# Side-chain substitutions in an antibody Fv designed against translation initiation factor IF-1

The starting design was an antibody Fv whose heavy and light chain loops sat against the strands and loops of translation initiation factor IF-1. All structures and binding effects described here were model predictions, and experiments might show something different.

Target sequence: MARDDVIEVDGKVIEALPNATFKVELDNKHVVLCRISGKMRMHYIRIALGDRVKLELTPYSLDKGRITFRYK

Starting design: VH: QVQLKQSGAELVRPGASVKLSCKASGYTFTNYDINWLKKRPGQGLEWIARITPKNGDTYYNENFKDKATLTAEKSSSNVYMQLSSLTSEDSAVYFCARGLDSGGVLVAPFLGVWGTGTTVTVSS VL: DIVMTQSQKFMSTSGGDRVSITCKTSQNVLKFLAWFQQKPGQSPKLLIYSLSNRHTGVSDRFTGSGSGTEFIFTISYAQSEDLADYFCHQGLKLPYTFGAGTKLELK

Predicted complex (target, then binder):
Amino acid sequence: MARDDVIEVDGKVIEALPNATFKVELDNKHVVLCRISGKMRMHYIRIALGDRVKLELTPYSLDKGRITFRYK
Amino acid sequence: QVQLKQSGAELVRPGASVKLSCKASGYTFTNYDINWLKKRPGQGLEWIARITPKNGDTYYNENFKDKATLTAEKSSSNVYMQLSSLTSEDSAVYFCARGLDSGGVLVAPFLGVWGTGTTVTVSS
Amino acid sequence: DIVMTQSQKFMSTSGGDRVSITCKTSQNVLKFLAWFQQKPGQSPKLLIYSLSNRHTGVSDRFTGSGSGTEFIFTISYAQSEDLADYFCHQGLKLPYTFGAGTKLELK
């Protein structure tokens, strides 16, 4: 149910904020406030300014996202 | 008074190149991206590419990456699109349109301001 | 690419009637759905952005609605000035894509 509402998009980290929170600029230039996924946190994945990432958006929280993958 | 003024009609031969211009006025040129679009009769608009004039960054539709090249000239508030290796399929009206705020602040809606259009005719 | 389908190529109006134009998308576009008007020999004009927001100066006769993959553009009572081509646009994923258009004609 909730997973069927999730939309995957790509973006670039443009700002690192406290508490593992980041501003991510999507390829369409929208900026989304994101947190890393629990899976990435468990694997100690670090996110830095300028990283390309994949994130999940939902129709119900368009200004917020969840980072699920860091591209090399 | 925000305006995008485009260069005049072009009649060109197959295999040639053409460079179209789009001059912005009435706003701070470096604050917004510029997009280019193609319109052929009976068909929907096709998005070609965008450029961020502040730093020259571009993003191309894969279908146009070998056809179109965008550049920006900050001193004159111009964006240019060069179309190469022209064929009859390139005959169309080409528009420039103002994109989103390139600084990440959304002040105006996407594609809210359009240029006047440039007709390119590739003679057979 | 996200395919934008406007199944109605032509629509007719006698004037004063309600006109609804549909747009289907091949993927969920969230709220990144816009509607444009284009008259012959003119540049496109933005009417509705972010699903349902009217652009500055656009008549309240024009509304946008829908969700997910199905969207509707409505003219509450059509006037002669509304005879034009209307097309939808998705701004969520690159490359940006557009519907082929629905031409509103006088009956």

Binder residues carry the prefix H: (heavy chain) or L: (light chain), and residues without a prefix belong to the target. Numbering is sequential along each chain and follows no antibody scheme.

The heavy chain gathered around Lys29, with H:Asp33, H:Arg50, H:Thr52 and H:Leu100 all in contact. CDR-L1 lay over His30 and a nonpolar patch formed by Ile7, Leu57, Pro59 and Leu62, while CDR-L3 ran past Glu8, Val9, Asp27 and Asn28. Each variant was made from the running best, initially this design, and compared with it.

## 1. L:tyrosine 96 to tryptophan

L:Tyr96, in CDR-L3, rested against Asn28. The binder with tryptophan here was predicted to underperform the running best. The larger ring reached Asp27 as well as Asn28, but H:Arg50 and H:Thr52 lost contacts with Lys29, and L:Leu92 lost its backbone hydrogen bond to Asn28. The added bulk probably disturbed the fit of this target loop between the two chains.

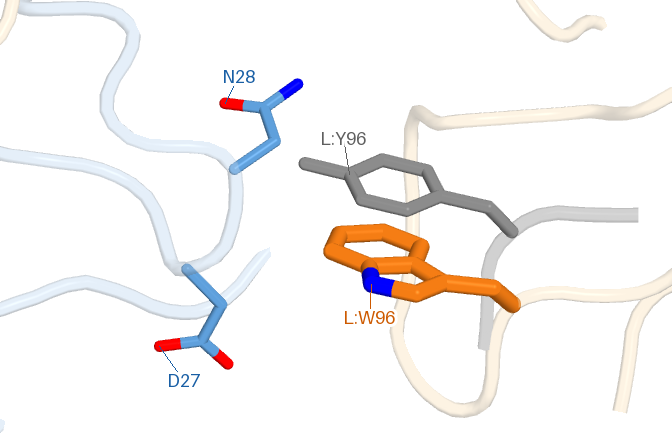
L:Tyrosine 96 to tryptophan beside Asp27 and Asn28, with the old side chain in gray, the new one in orange and target residues in blue. Only one of the repeated predictions is pictured each time, with dashes for its possible hydrogen bonds; the text follows the consensus of the predictions, so the two can differ.

## 2. H:leucine 100 to arginine

In CDR-H3, H:Leu100 lay against Lys29. Benchmarked against the running best, the arginine variant ranked lower for predicted binding. It could not be placed reliably on the target, so its contacts were unknown. A positive charge beside a lysine would plausibly be unfavorable, as would the loss of leucine's nonpolar fit.

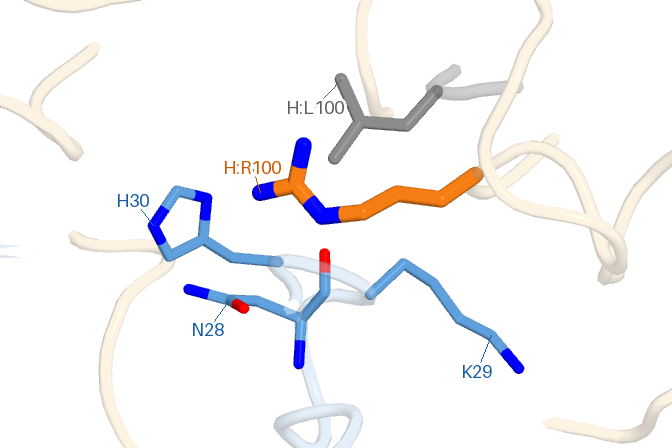
H:Leucine 100 to arginine, shown with Asn28, Lys29 and His30.

## 3. H:leucine 100 to methionine

The same leucine beside Lys29 was next exchanged for methionine, which is uncharged and flexible. Against the target, this made for a worse binder in the prediction, and its position was uncertain. Charge alone therefore could not account for both results at this site, which suggested that leucine's compact, branched shape mattered.

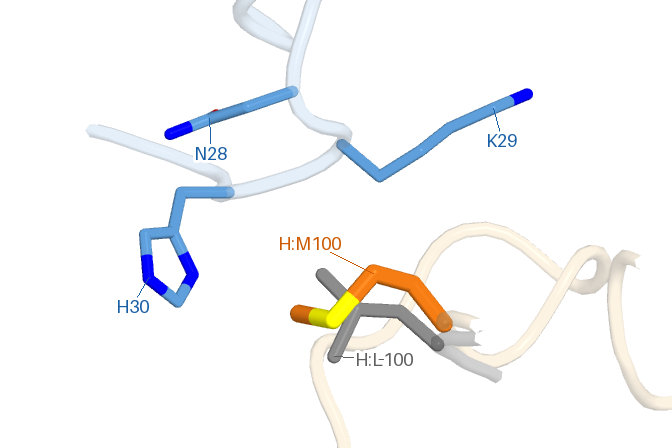
H:Leucine 100 to methionine, superimposed near Asn28, Lys29 and His30.

## 4. L:phenylalanine 32 to alanine

The ring of L:Phe32, in CDR-L1, packed against His30. Computationally, the binder carrying alanine bound very unfavorably compared with the running best. No dependable arrangement of the complex emerged. A methyl group offers little of the flat surface that an aromatic ring presents to histidine, and this was the likely cost.

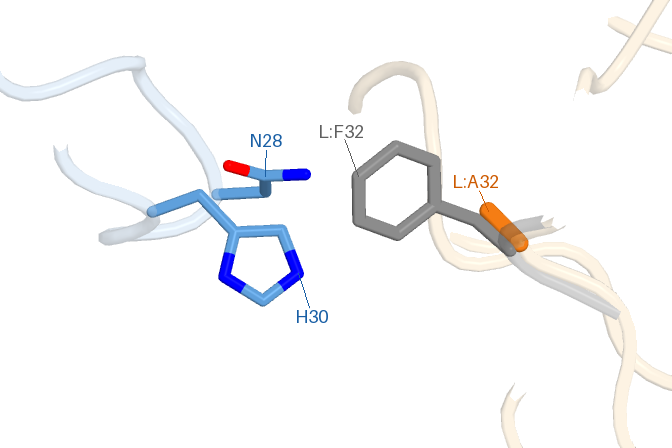
L:Phenylalanine 32 to alanine, superimposed near Asn28 and His30.

## 5. L:leucine 30 to phenylalanine

L:Leu30, also in CDR-L1, nestled among Ile7, Leu57, Pro59 and Leu62. With phenylalanine in its place, binding was expected to decrease sharply relative to the running best. The model did not settle on a placement. Both residues are hydrophobic, so the larger, rigid ring may simply have been the wrong shape for the patch.

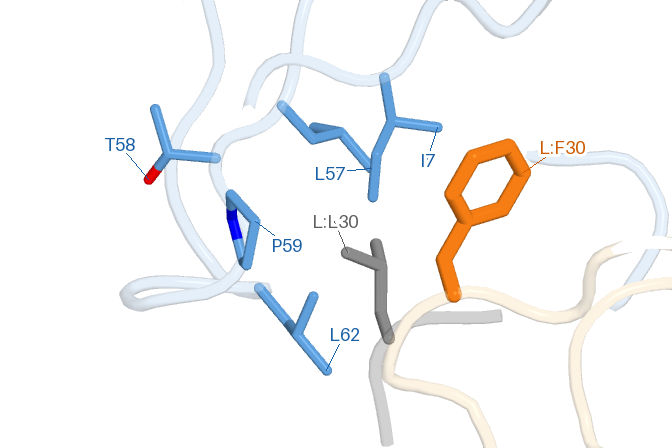
L:Leucine 30 to phenylalanine among Ile7, Leu57, Thr58, Pro59 and Leu62.

## 6. H:aspartate 33 to tyrosine

H:Asp33, in CDR-H1, formed a salt bridge with Lys29. The binder with tyrosine at this position was predicted to bind less well than the running best, and its contacts could not be assigned with confidence. A neutral side chain cannot form the ion pair, which probably left the lysine's charge poorly compensated.

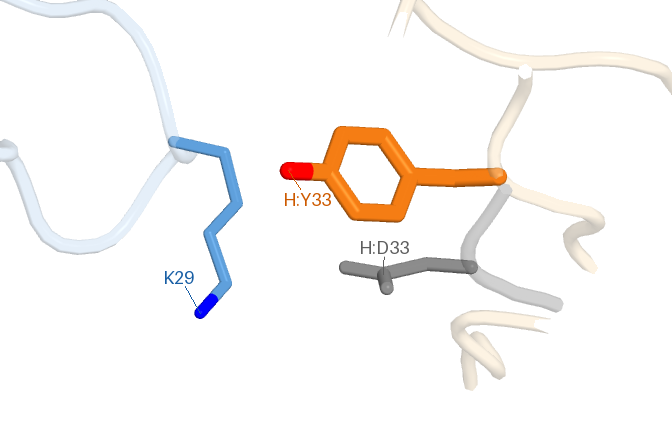
H:Aspartate 33 to tyrosine, shown with Lys29.

## 7. L:phenylalanine 32 to glycine

This substitution removed the whole side chain that had lain against His30. Set beside the running best, the glycine variant ranked far lower for predicted binding. Its orientation on the target was unresolved. As with alanine, loss of the ring was the simplest explanation, although glycine may also have loosened the loop.

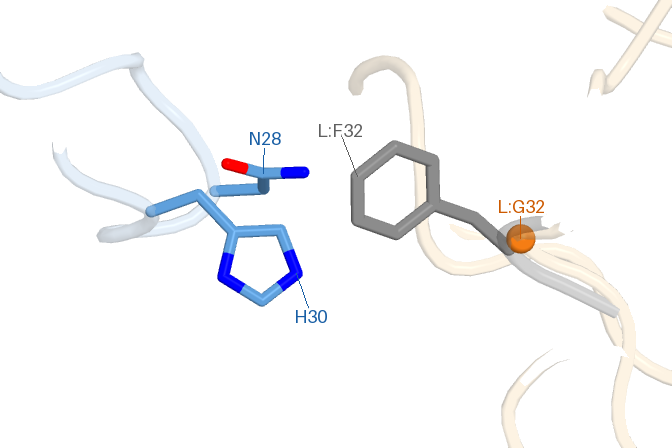
L:Phenylalanine 32 to glycine, superimposed near Asn28 and His30.

## 8. H:arginine 50 to leucine

H:Arg50, in CDR-H2, hydrogen-bonded to the backbone of Asp27 and leaned on Lys29, bringing like charges close together. Leucine here made for a worse predicted binder, with no trustworthy model of the complex. Any relief of repulsion was apparently outweighed by losing the hydrogen bond and the reach of the long side chain.

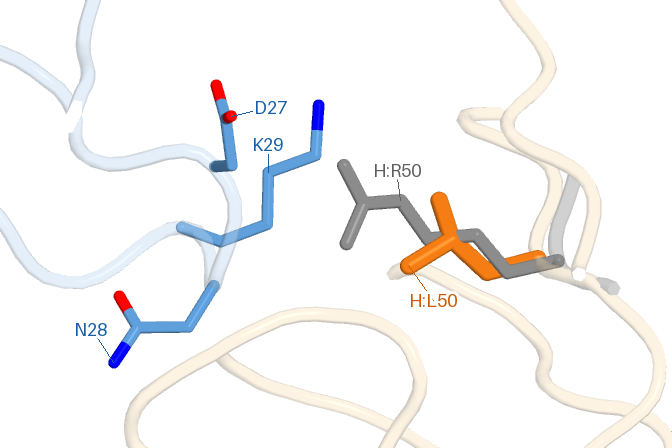
H:Arginine 50 to leucine near Asp27, Asn28 and Lys29.

## 9. L:leucine 92 to aspartate

L:Leu92, in CDR-L3, touched Val9 and made a backbone hydrogen bond to Asn28. In the calculations, the binder carrying aspartate bound much less favorably than the running best. Where it sat remained unclear. A carboxylate is costly to shield from water, and valine offers it no polar partner, which probably explained the decline.

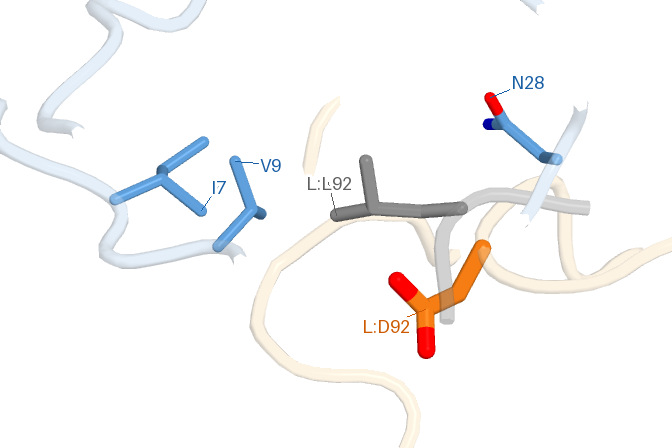
L:Leucine 92 to aspartate beside Ile7, Val9 and Asn28.

## 10. H:aspartate 33 to threonine

The salt-bridge partner of Lys29 was here replaced by a small, polar, neutral residue. With threonine, binding was expected to fall far below that of the running best. The variant had no well-defined position on the target. Since threonine adds little bulk, the result pointed to the missing charge more than to crowding.

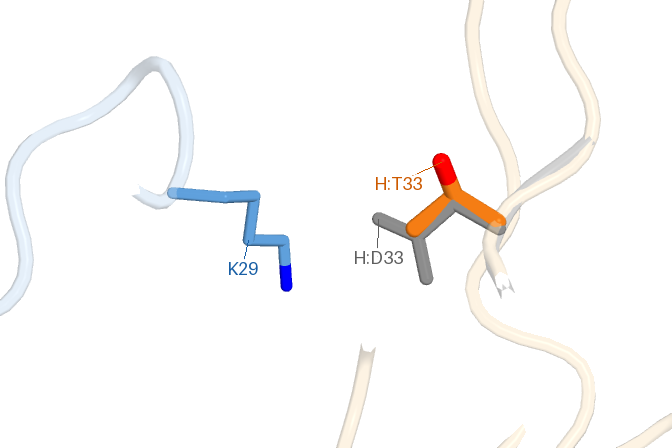
H:Aspartate 33 to threonine, superimposed near Lys29.

## 11. H:aspartate 33 to tryptophan

The aspartate paired with Lys29 was also exchanged for a large aromatic residue. The binder with tryptophan was predicted to underperform the running best, and could not be positioned with confidence. Tyrosine, threonine and tryptophan all lacked the negative charge, the likely common cause. The available contacts did not explain why the aromatic residues cost less than threonine.

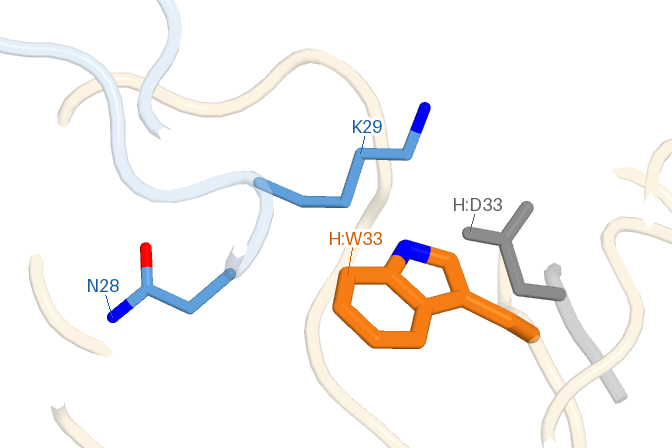
H:Aspartate 33 to tryptophan near Asn28 and Lys29.

## 12. H:glycine 103 to serine

H:Gly103, in CDR-H3, had no persistent contact with the target. Benchmarked against the running best, the serine variant ranked higher for predicted binding, and the substitution was carried forward. The serine itself formed no lasting contact either. However, H:Leu106 gained a backbone hydrogen bond to His30 and came to rest against Leu62 and Asp63. Serine permits fewer backbone conformations than glycine, so it may have favored a loop shape that brought H:Leu106 onto the target.

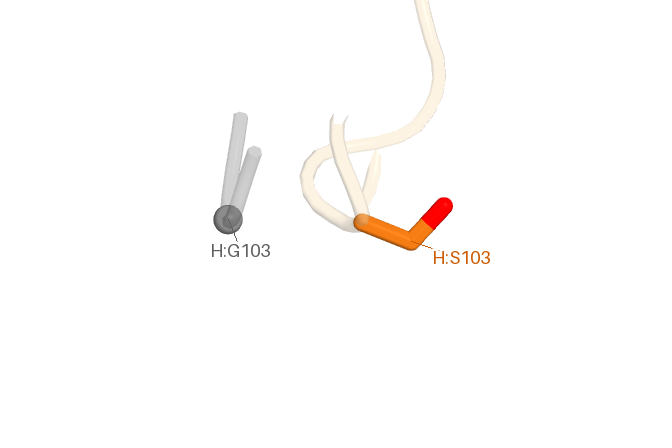
H:Glycine 103 to serine in superimposed designs, with no target residue near enough to be drawn.

## 13. H:serine 102 to proline

The neighboring H:Ser102 likewise made no consistent contact. Against the target, proline here made for a much worse binder in the prediction. No reliable complex was obtained, so contacts offered no explanation. Proline restricts the backbone and removes its amide hydrogen, and either effect could have distorted CDR-H3.

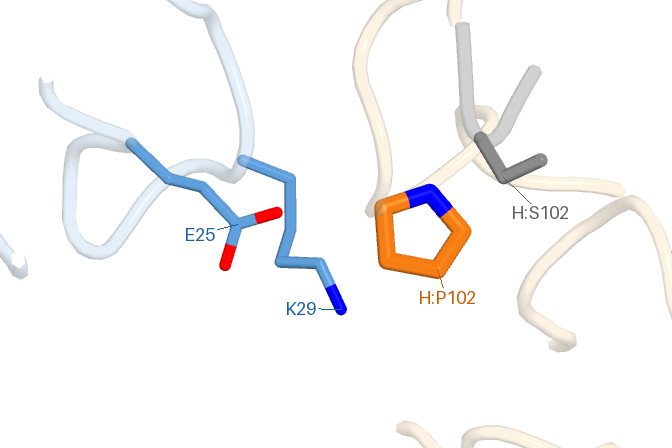
H:Serine 102 to proline, superimposed near Glu25 and Lys29.

## 14. L:phenylalanine 32 to asparagine

The ring lying against His30 was replaced by a polar amide, now in the design containing H:Ser103. Computationally, this binder bound far less favorably than the running best. It adopted a different orientation, in which L:Asn32 hydrogen-bonded to the backbone of Glu8. Together with the alanine and glycine results, this suggested that the ring helped to hold the original arrangement and that a new polar contact could not replace it.

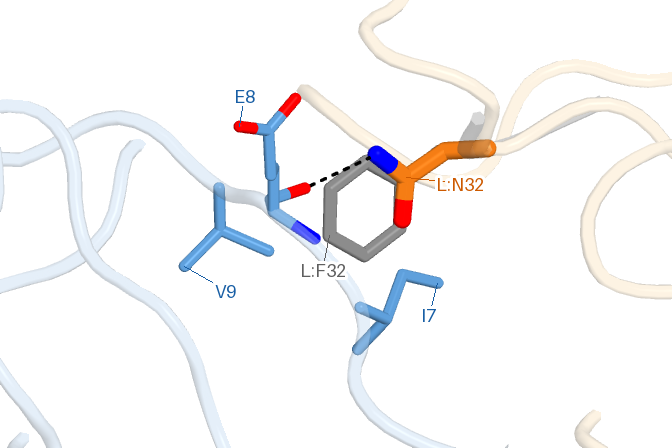
L:Phenylalanine 32 to asparagine in superimposed designs, shown with Ile7, Glu8 and Val9.

## 15. H:alanine 108 to leucine

H:Ala108, further along CDR-H3, did not regularly touch the target. Once leucine was introduced, binding was expected to decrease relative to the running best. The leucine found no stable contact of its own, while H:Leu106 lost its hydrogen bond to His30 and its packing with Leu62 and Asp63. The larger side chain probably shifted the loop.

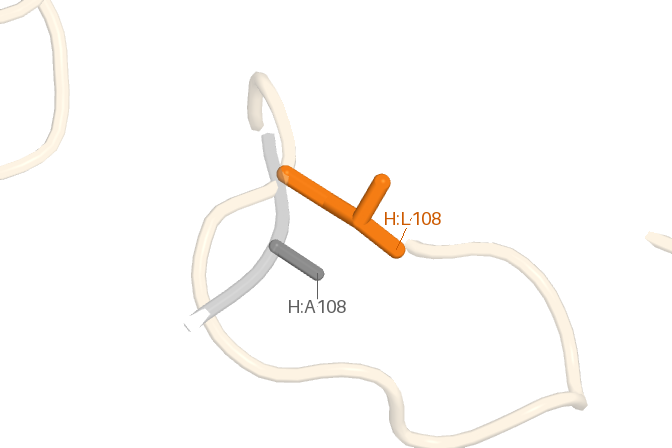
H:Alanine 108 to leucine, with no target residue within drawing range.

## 16. L:leucine 94 to isoleucine

L:Leu94, in CDR-L3, sat against Asp27. The binder with isoleucine was predicted to fall short of the running best. The new side chain only grazed Asp27, and H:Leu106 lost its hold on His30 and Leu62. Branching closer to the backbone may have spoiled the local fit, although the contacts did not show how this reached the heavy chain.

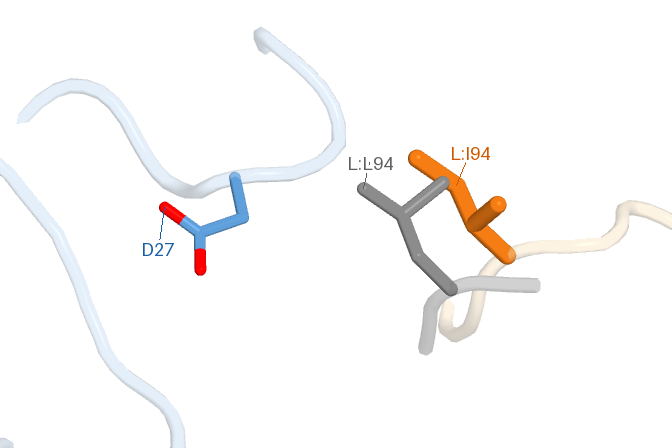
L:Leucine 94 to isoleucine beside Asp27.

## 17. H:valine 105 to glutamate

H:Val105, in CDR-H3, made only glancing contact with His30. Compared with the running best, the glutamate variant ranked higher for predicted binding and took its place. H:Glu105 formed a backbone hydrogen bond to His30, while that from H:Leu106 disappeared. No salt bridge was seen, and this exchange did not by itself explain the gain. Glutamate may have suited a largely exposed position better than valine, or allowed a better loop conformation.

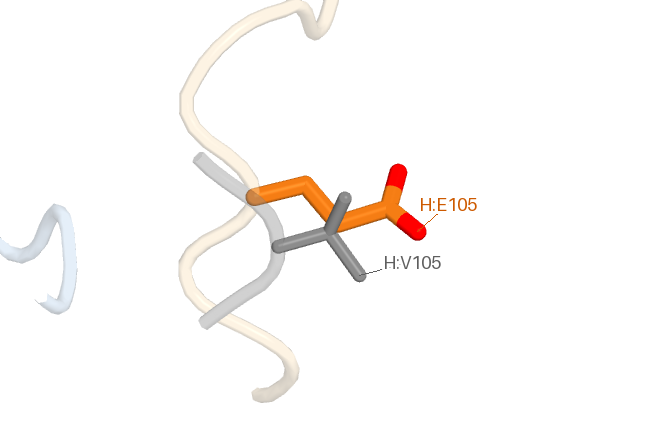
H:Valine 105 to glutamate, with no target residue close enough to appear.

## 18. L:lysine 31 to arginine

L:Lys31, in CDR-L1, lay alongside Leu62. Arginine made for an essentially unchanged binder in the prediction, and lysine was retained. The arginine kept the contact with Leu62, probably because both residues offer a long aliphatic stem with a positive tip that can remain in water.

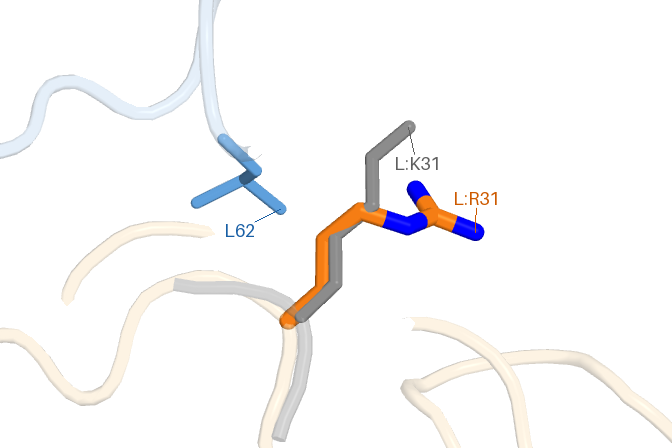
L:Lysine 31 to arginine beside Leu62.

## The final design and the preferences of the target

The best design overall combined H:glycine 103 to serine with H:valine 105 to glutamate. It was predicted to bind far better than the starting design, with moderate confidence in the modelled interface.

Final design: VH: QVQLKQSGAELVRPGASVKLSCKASGYTFTNYDINWLKKRPGQGLEWIARITPKNGDTYYNENFKDKATLTAEKSSSNVYMQLSSLTSEDSAVYFCARGLDSSGELVAPFLGVWGTGTTVTVSS VL: DIVMTQSQKFMSTSGGDRVSITCKTSQNVLKFLAWFQQKPGQSPKLLIYSLSNRHTGVSDRFTGSGSGTEFIFTISYAQSEDLADYFCHQGLKLPYTFGAGTKLELK

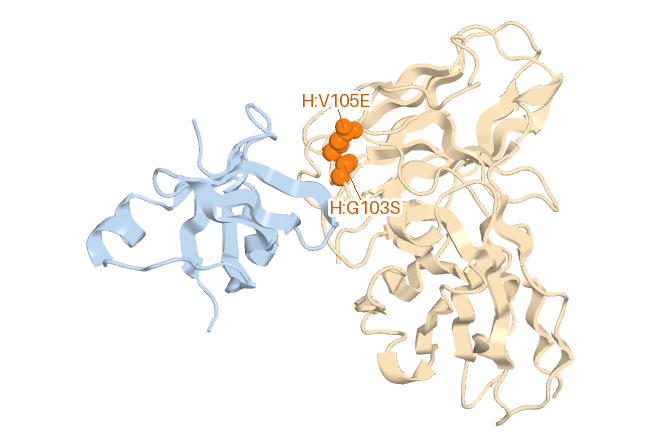
The whole final complex, with the target in pale blue, the binder in pale orange and the side chains that differ from the start as orange spheres.

The original contacts were preserved, and CDR-H3 engaged more of the target. H:Gly104 formed a main-chain hydrogen bond with Val31, H:Glu105 bonded through the backbone to His30, and H:Leu106 lay against His30, Leu62 and Asp63.

Around Lys29, the predictions favored a negative charge at H:33, leucine at H:100 and an arginine at H:50 able to reach the Asp27 backbone. On the light chain, they favored an aromatic ring at L:32 against His30, leucine at L:30 in the nonpolar patch and leucine at L:92 beside Val9. Near Asp27 and Asn28, they preferred leucine at L:94 and tyrosine at L:96, while L:31 accepted either lysine or arginine. Within CDR-H3, serine at H:103, glutamate at H:105 and the small alanine at H:108 were favored, probably through their effect on the loop's shape.

The predictions argued against neutralizing H:33, removing the ring at L:32, placing an acid at L:92, enlarging L:30, L:96 or H:108, and introducing proline at H:102. Overall, they favored keeping the close-fitting side chains already on the target and refining the CDR-H3 loop beside them.